# Designing a minibinder against a glutaredoxin domain-containing protein

The target is a glutaredoxin domain-containing protein from Lophotrochozoa.

Target sequence: MASAIPFVDYKIKQRKVLLFSKTFSPESSMVKSILSQYSLSDKDYEIVEIEKRQDCVQIENYFQFLCLDDSRAVPQLFIDGHYIGGAKQINLLQKSGELKRILKEAHALD

Starting binder sequence: MRERAEEFQRKLKELAKKYPEFKKYEEMIGKGIDYVAKNPRALRRFLEILKEKVARLAKRRPDVPAFKELLEIAKEILSQ

Predicted complex (target, then binder):
């Protein structure tokens, strides 16, 4: 059993807003900046930095199937247990106002 | 466009029956698509991005036939 799958599945269920990220990633930084506009509480929002994890590659491989992301990329955002998207999708949802709606429906905006 | 989302969801569910390793994916994307993209323009853009990602995956993983089949589903839905 790969430890990455249970870990990712647990984190997705544990937090209303979960962001998988790498600290050096410009795309991850952009998404963090977008999400910072919403004043999300630490109880609801968690960032998992994966670059130093021993299972980083396994997590990225899991994203290929879970998120259909061939780049093994971060960021990958999950809200209320649903896959939201990577950097391009998150930016699109922000500009369209859909990201705010999703956060409200998840009760992450208090 | 909502009927296109429902058709995509049905076809993805059928794909997950054929390739059980895609069951989790069907749960993450298929069941959640209405959660992520409520308006027709956002839904079309979401499916366009998905098609682009799957096309790259199908090219990188020819050993995984499910990616090619998923690509064809996305193409069909977007052609409507």

All structures and binding outcomes here are computed predictions, not measurements.

## Lys24Leu

Lys24, in the binder's second helix, has no consistent contact with the target. With leucine there, the modelled interface deteriorates. The binder cannot be placed reliably, so contacts offer no explanation, and the starting design remains the current lead.

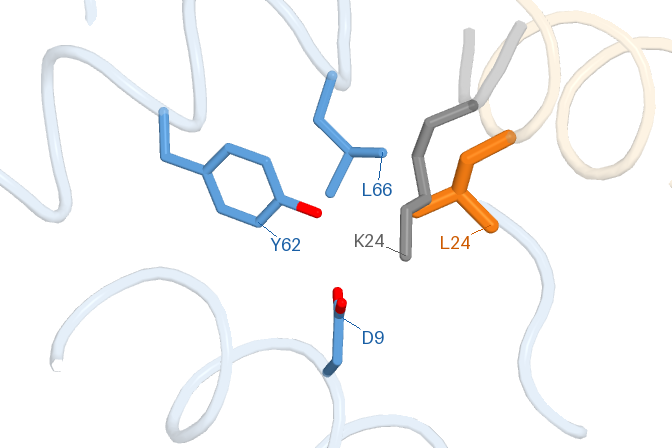
Lys24Leu with target Asp9, Tyr62 and Leu66; in all close-ups the old side chain is gray, the new one orange and target residues blue. These views use one predicted model apiece and draw its polar contacts as dashes; the discussion ignores those that don't recur across predictions.

## Lys53Gln

Binder Lys53, in the third helix, lies against target Leu68. Glutamine leaves the modelled interface essentially unchanged and is not kept. In a shifted pose, it still touches Leu68, reaches target Tyr83 and hydrogen-bonds to the backbone of target Leu66. Binder Tyr25 loses Leu68, which may offset those gains.

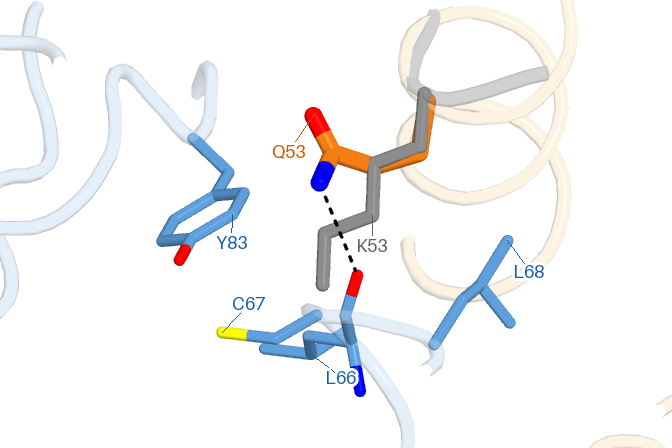
Lys53Gln with target Leu66, Leu68 and Tyr83, the old binder overlaid on the new pose.

## Tyr35Lys + Lys53Asn

Binder Tyr35, in the second helix, makes no regular target contact, while Lys53 touches target Leu68. The modelled interface deteriorates, and the pair is dropped. No dependable pose emerges, and the two effects cannot be separated.

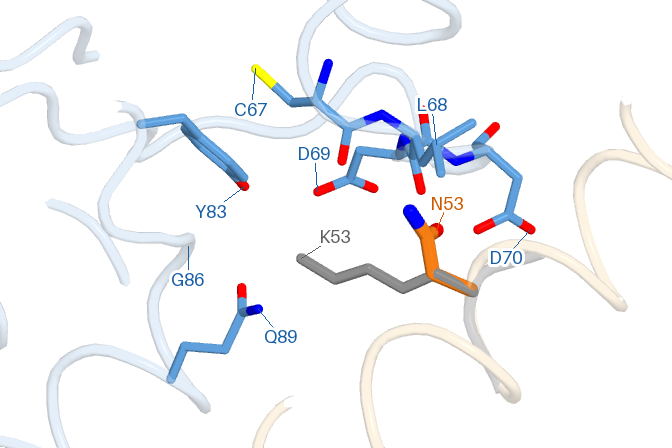
Lys53Asn near target Leu68, Asp69 and Tyr83, overlaid on the earlier pose.

## Phe22Leu + Tyr25Trp

In the binder's second helix, Phe22 has no lasting target contact and Tyr25 rests on target Leu68. This design probably makes the modelled interface deteriorate, and it is set aside. Its placement is too uncertain to show whether either change in size is responsible.

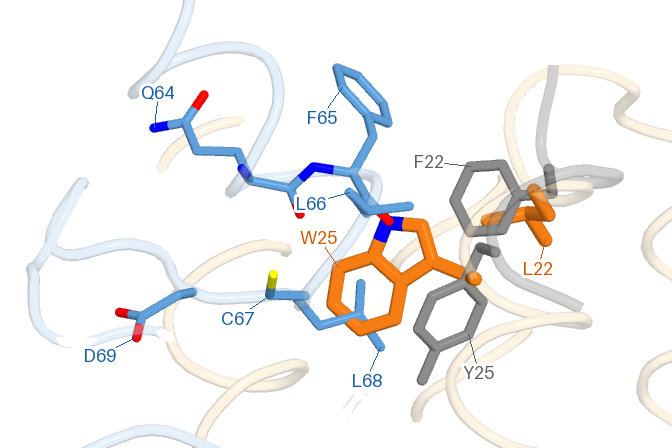
Phe22Leu + Tyr25Trp near target Phe65, Leu66 and Leu68, overlaid on the earlier pose.

## Lys24Leu + Val36Tyr

Neither Lys24 nor Val36, both in the binder's second helix, consistently touches the target. The modelled interface improves greatly, making this design the current lead.

The binder adopts a different pose, with Leu24 against target Asp9, Ile12 and Leu66. Leucine plausibly suits the nonpolar surface of the latter two. Yet Lys24Leu alone was unfavorable, so the gain depends on Tyr36 being present. Tyr36 makes no steady target contact, leaving its role unexplained, and it is never tested alone.

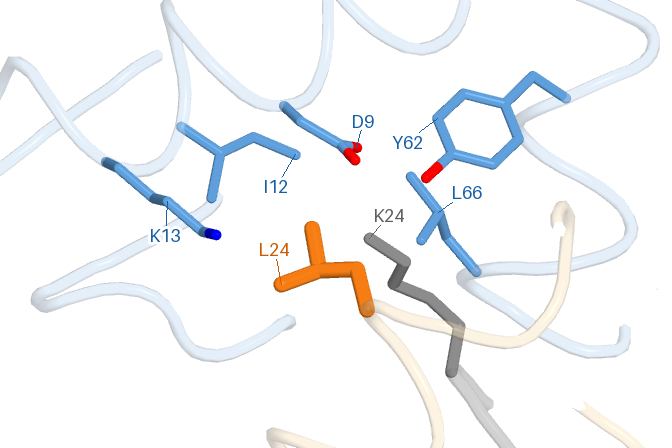
Lys24Leu with target Asp9, Ile12, Lys13 and Leu66.

## Glu21Ile + Phe67Pro

In the current lead, Glu21 of the second helix touches target Ile5, Tyr62 and Phe65. Binder Phe67, in the fourth helix, meets target Gln64 and Phe65. Together these mutations make the modelled interface deteriorate, so neither is kept. The pose changes, and neither new residue holds a target contact. Losing the cover on Phe65 may matter, and proline can also disturb a helix.

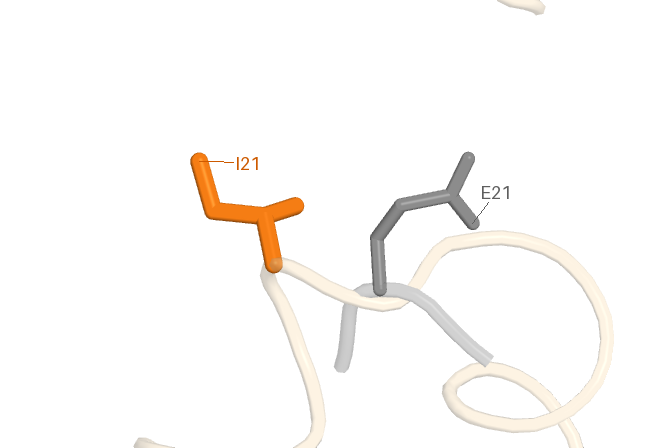
Glu21Ile, with the old binder overlaid on the new pose and no target residue close enough to draw.

## Glu21Asp + Tyr25Asn

Binder Glu21 lies along target Ile5, Tyr62 and Phe65, and binder Tyr25 against target Leu68. The modelled interface deteriorates, and the current lead stands.

The shorter Asp21 loses its contacts, while Asn25 touches target Phe65 and Leu66 and hydrogen-bonds to their backbone. The pose shifts, bringing binder Met28 and Ile29 onto the target. However, binder Leu24 leaves target Asp9 and Ile12, and binder Glu27 loses its salt bridge to target Lys13. These losses seem to outweigh the gains.

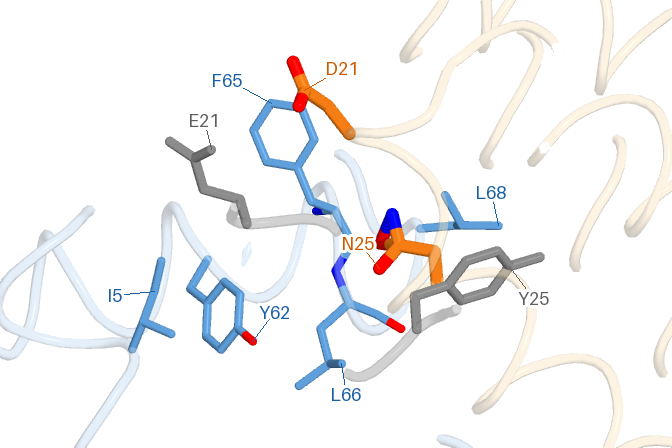
Glu21Asp + Tyr25Asn with target Ile5, Tyr62, Phe65, Leu66 and Leu68.

## Phe67Met

Binder Phe67 sits against target Gln64 and Phe65. With methionine, the modelled interface deteriorates sharply, and the mutation is discarded. No reliable pose remains. Since methionine is also hydrophobic, the rigid aromatic ring may be what suits Phe65.

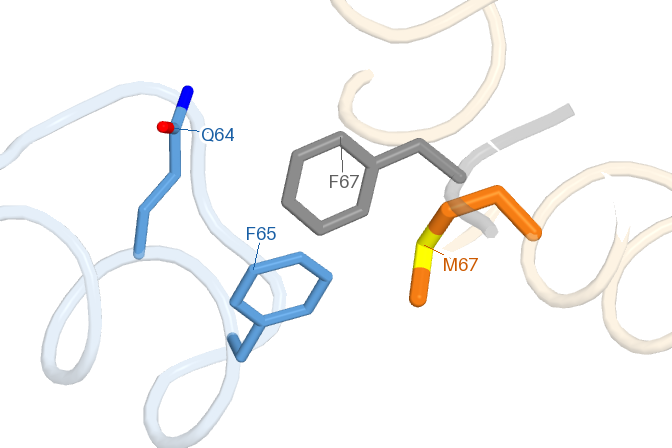
Phe67Met with target Gln64 and Phe65.

## Tyr25Met

Binder Tyr25 touches target Leu68. Methionine improves the modelled interface, and this design becomes the current lead. Met25 contacts both target Leu66 and Leu68. Binder Met28 also reaches Leu66, and binder Lys53 hydrogen-bonds to the backbone of target Cys67. A flexible nonpolar chain probably fits these leucines better than a rigid ring.

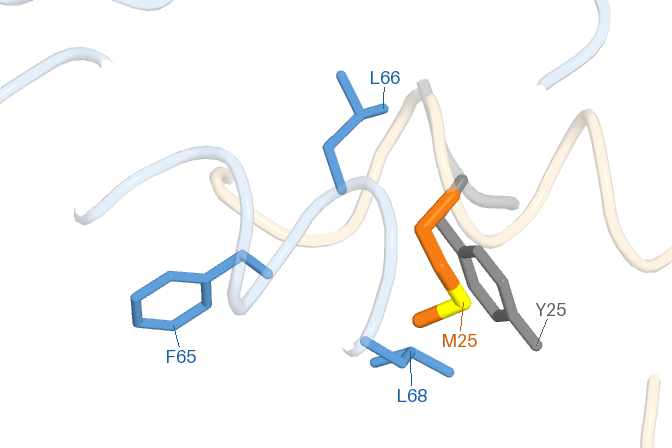
Tyr25Met with target Phe65, Leu66 and Leu68.

## Leu70Ile

Leu70, in the binder's fourth helix, contacts target Leu68. The modelled interface deteriorates greatly with isoleucine, so leucine stays. The binder has no trustworthy placement. Isoleucine is the same size but branches nearer the backbone, which may spoil the fit or the helix.

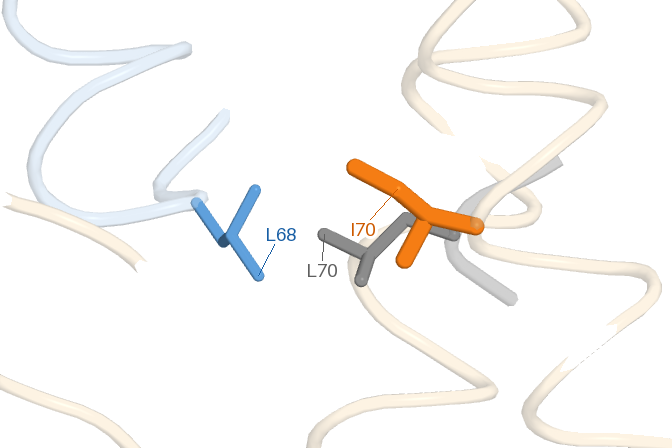
Leu70Ile with target Leu68.

## Arg60Asn

Arg60, in the binder's third helix, lies against target Asp70 and hydrogen-bonds to its backbone. Asparagine brings a large deterioration in the modelled interface and is not kept. The pose becomes uncertain; a short, neutral side chain probably lacks the reach and charge suited to this acidic loop.

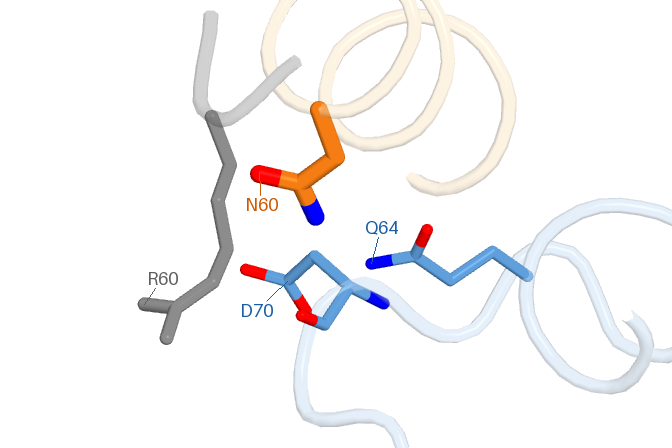
Arg60Asn near target Gln64 and Asp70, overlaid on the earlier pose.

## Leu57Gln + Leu70Thr

Binder Leu57, in the third helix, touches target Gln64, Leu68 and Asp70, and binder Leu70 also meets Leu68. The modelled interface deteriorates severely, and both leucines stay. No clear pose is found. Polar replacements plausibly weaken the nonpolar enclosure of Leu68, though their separate effects are unknown.

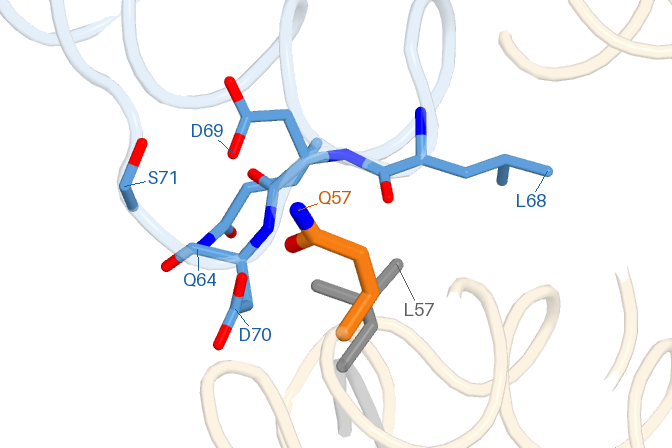
Leu57Gln near target Gln64, Leu68 and Asp70, overlaid on the earlier pose.

## Phe22Trp + Val54His

Binder Phe22 now contacts target Phe65, and Val54, in the third helix, contacts target Leu68. This pair makes the modelled interface deteriorate greatly and is dropped.

Trp22 keeps Phe65, but His54 has no steady target contact. Binder Met25 loses target Leu66 and Leu68, and binder Met28 loses Leu66, despite gains for binder Glu21 and Lys53. Either larger side chain could be disrupting the fit around the target's leucines.

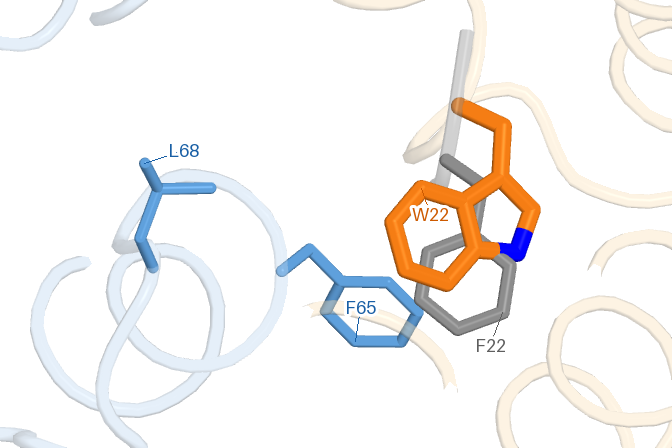
Phe22Trp with target Phe65 and Leu68.

## Gly32Asp

Gly32, in the binder's second helix, has no regular target contact. Aspartate improves the modelled interface greatly, giving a new current lead.

Asp32 hydrogen-bonds to His82 on a target strand. Binder Lys31 gains a salt bridge with target Asp80, binder Glu21 touches target Tyr62, and binder Leu24 reaches target Lys13. Binder Met25 and Met28 give up target Leu66, and binder Leu57 leaves target Gln64. The added polar anchoring appears to more than compensate, and replacing glycine may also steady the helix.

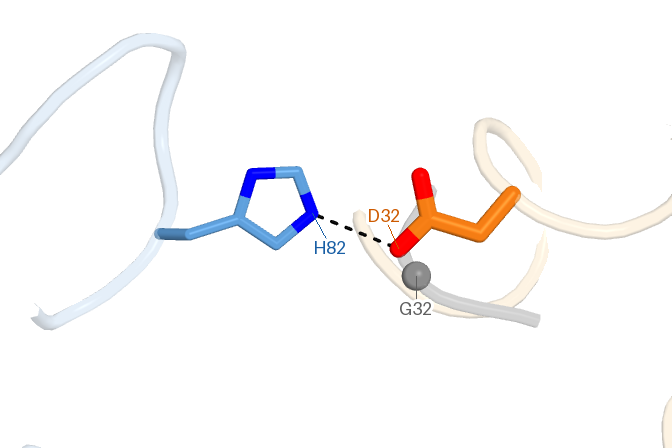
Gly32Asp with target His82, the old binder overlaid on the new pose.

## Lys53Gln + Phe67Met

Binder Lys53 touches target Leu68 and hydrogen-bonds to the backbone of target Cys67, while binder Phe67 meets target Phe65. The modelled interface deteriorates sharply, and the pair is not kept. No reliable pose is obtained. Earlier, Lys53Gln alone was neutral and Phe67Met alone very unfavorable, which points to the methionine, though both were tested on different leads.

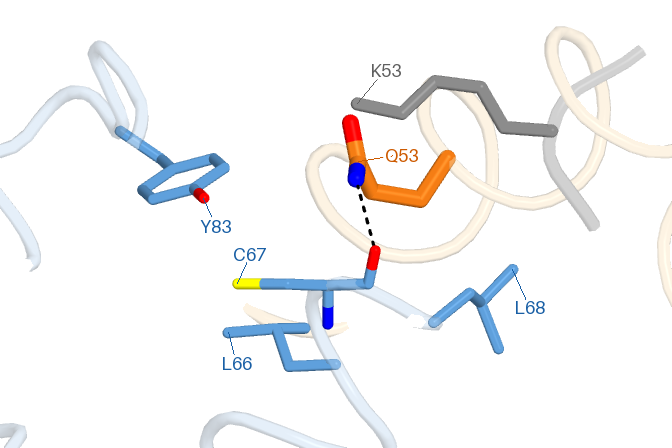
Lys53Gln with target Leu66, Cys67, Leu68 and Tyr83.

## Leu24Lys + Met28Gln

Binder Leu24 lies against target Asp9, Ile12 and Lys13, and Met28, one helical turn along, against target Gly81 and His82. A large deterioration of the modelled interface follows, so the current lead stands.

Lys24 touches target Leu66 instead. Gln28 keeps His82 and hydrogen-bonds to the backbone of target Tyr83. Some contacts form elsewhere, but the salt bridges from binder Glu27 to target Lys13 and binder Lys31 to target Asp80 disappear. The more polar pair probably seats this helix less well.

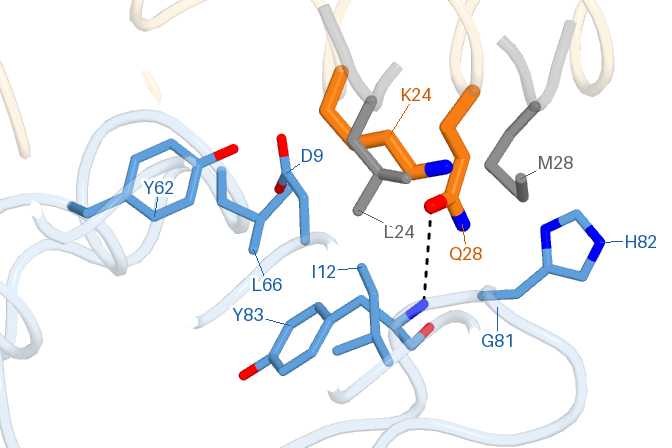
Leu24Lys + Met28Gln with target Asp9, Ile12, Leu66, His82 and Tyr83.

## Leu57Ser

Binder Leu57 spans target Leu68, Asp69 and Asp70. With serine the modelled interface deteriorates, and leucine is retained.

Ser57 hydrogen-bonds to the Leu68 backbone, binder Val54 and Phe67 close in on Leu68, and binder Arg60 hydrogen-bonds to the Asp69 backbone. However, binder Leu50 loses Leu68 and binder Arg61 loses its salt bridge to Asp70. The new bonds apparently cannot replace leucine's nonpolar bulk.

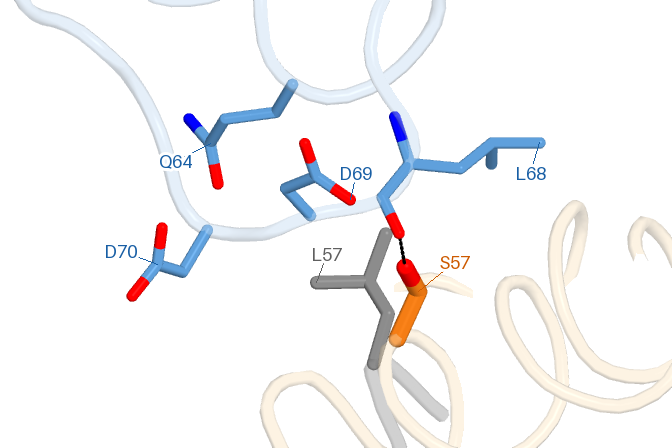
Leu57Ser with target Gln64, Leu68, Asp69 and Asp70.

## Glu27Leu + Phe67His

Binder Glu27, in the second helix, forms a salt bridge with target Lys13, and binder Phe67 touches target Phe65. The modelled interface deteriorates greatly, and neither mutation is kept. The binder's position is unresolved; the lost charge, the more polar ring or both could be responsible.

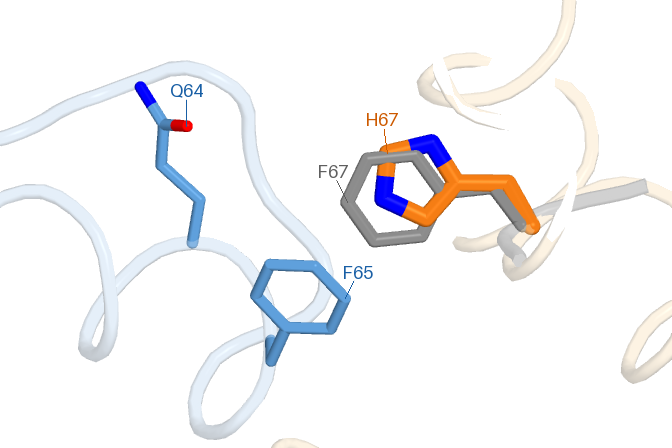
Phe67His near target Gln64 and Phe65, overlaid on the earlier pose.

## Glu21Ile + Leu57Lys

Binder Glu21 contacts target Ile5, Tyr62 and Phe65, while binder Leu57 covers target Leu68, Asp69 and Asp70. Here the modelled interface deteriorates severely, and the pair is dropped. No credible pose forms. Lysine might complement the aspartates yet suit Leu68 poorly, but its effect cannot be separated from that of Ile21.

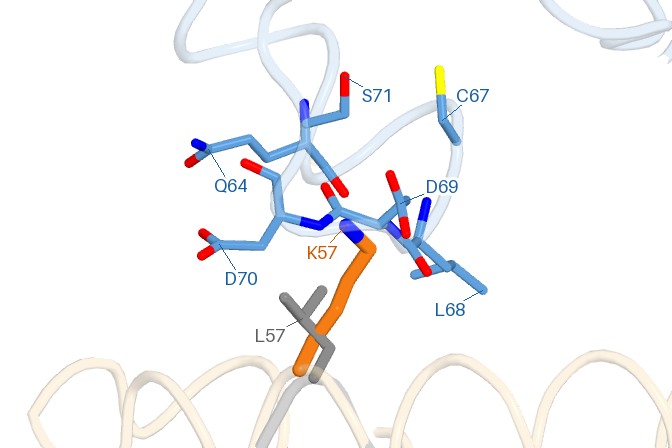
Leu57Lys near target Leu68, Asp69 and Asp70, overlaid on the earlier pose.

## The final design

The best design carries Lys24Leu + Tyr25Met + Gly32Asp + Val36Tyr. Its modelled interface is confidently predicted and greatly improved over the start.

Final binder sequence: MRERAEEFQRKLKELAKKYPEFKLMEEMIGKDIDYYAKNPRALRRFLEILKEKVARLAKRRPDVPAFKELLEIAKEILSQ

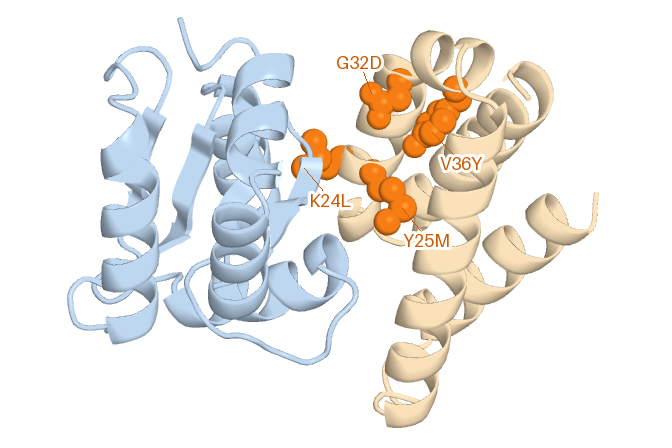
The final complex, with the target pale blue, the binder pale orange and side chains that differ from the start as orange spheres.

## What this target wants from a binder

The predictions favor a nonpolar enclosure for target Leu68, supplied by binder Met25, Leu50, Leu57, Leu70 and the stem of Lys53. Shape seems to matter: methionine does better than tyrosine at 25, and leucine far better than isoleucine at 70. Target Phe65 is covered by binder Glu21, Phe22, Val64 and Phe67, with phenylalanine preferred at 67. Leu24 covers target Ile12, but its modelled benefit appears only alongside Tyr36, so the two are best kept together.

Around these patches, the predictions favor matched polar partners. Binder Asp32 bonds to target His82, which binder Met28 also touches. Salt bridges join binder Glu27 to target Lys13, binder Lys31 to target Asp80, and the long binder side chains Arg60 and Arg61 to target Asp69 and Asp70.

They disfavor serine at binder position 57, asparagine at 60, isoleucine at 70 and methionine at 67. Replacing Glu21, enlarging Phe22 and Val54, or making Leu24 and Met28 polar also looks unfavorable, though only paired mutations support this. Throughout, a new hydrogen bond tends not to help the modelled interface when existing packing or salt bridges are lost with it, Gly32Asp being the exception, where other contacts form as well.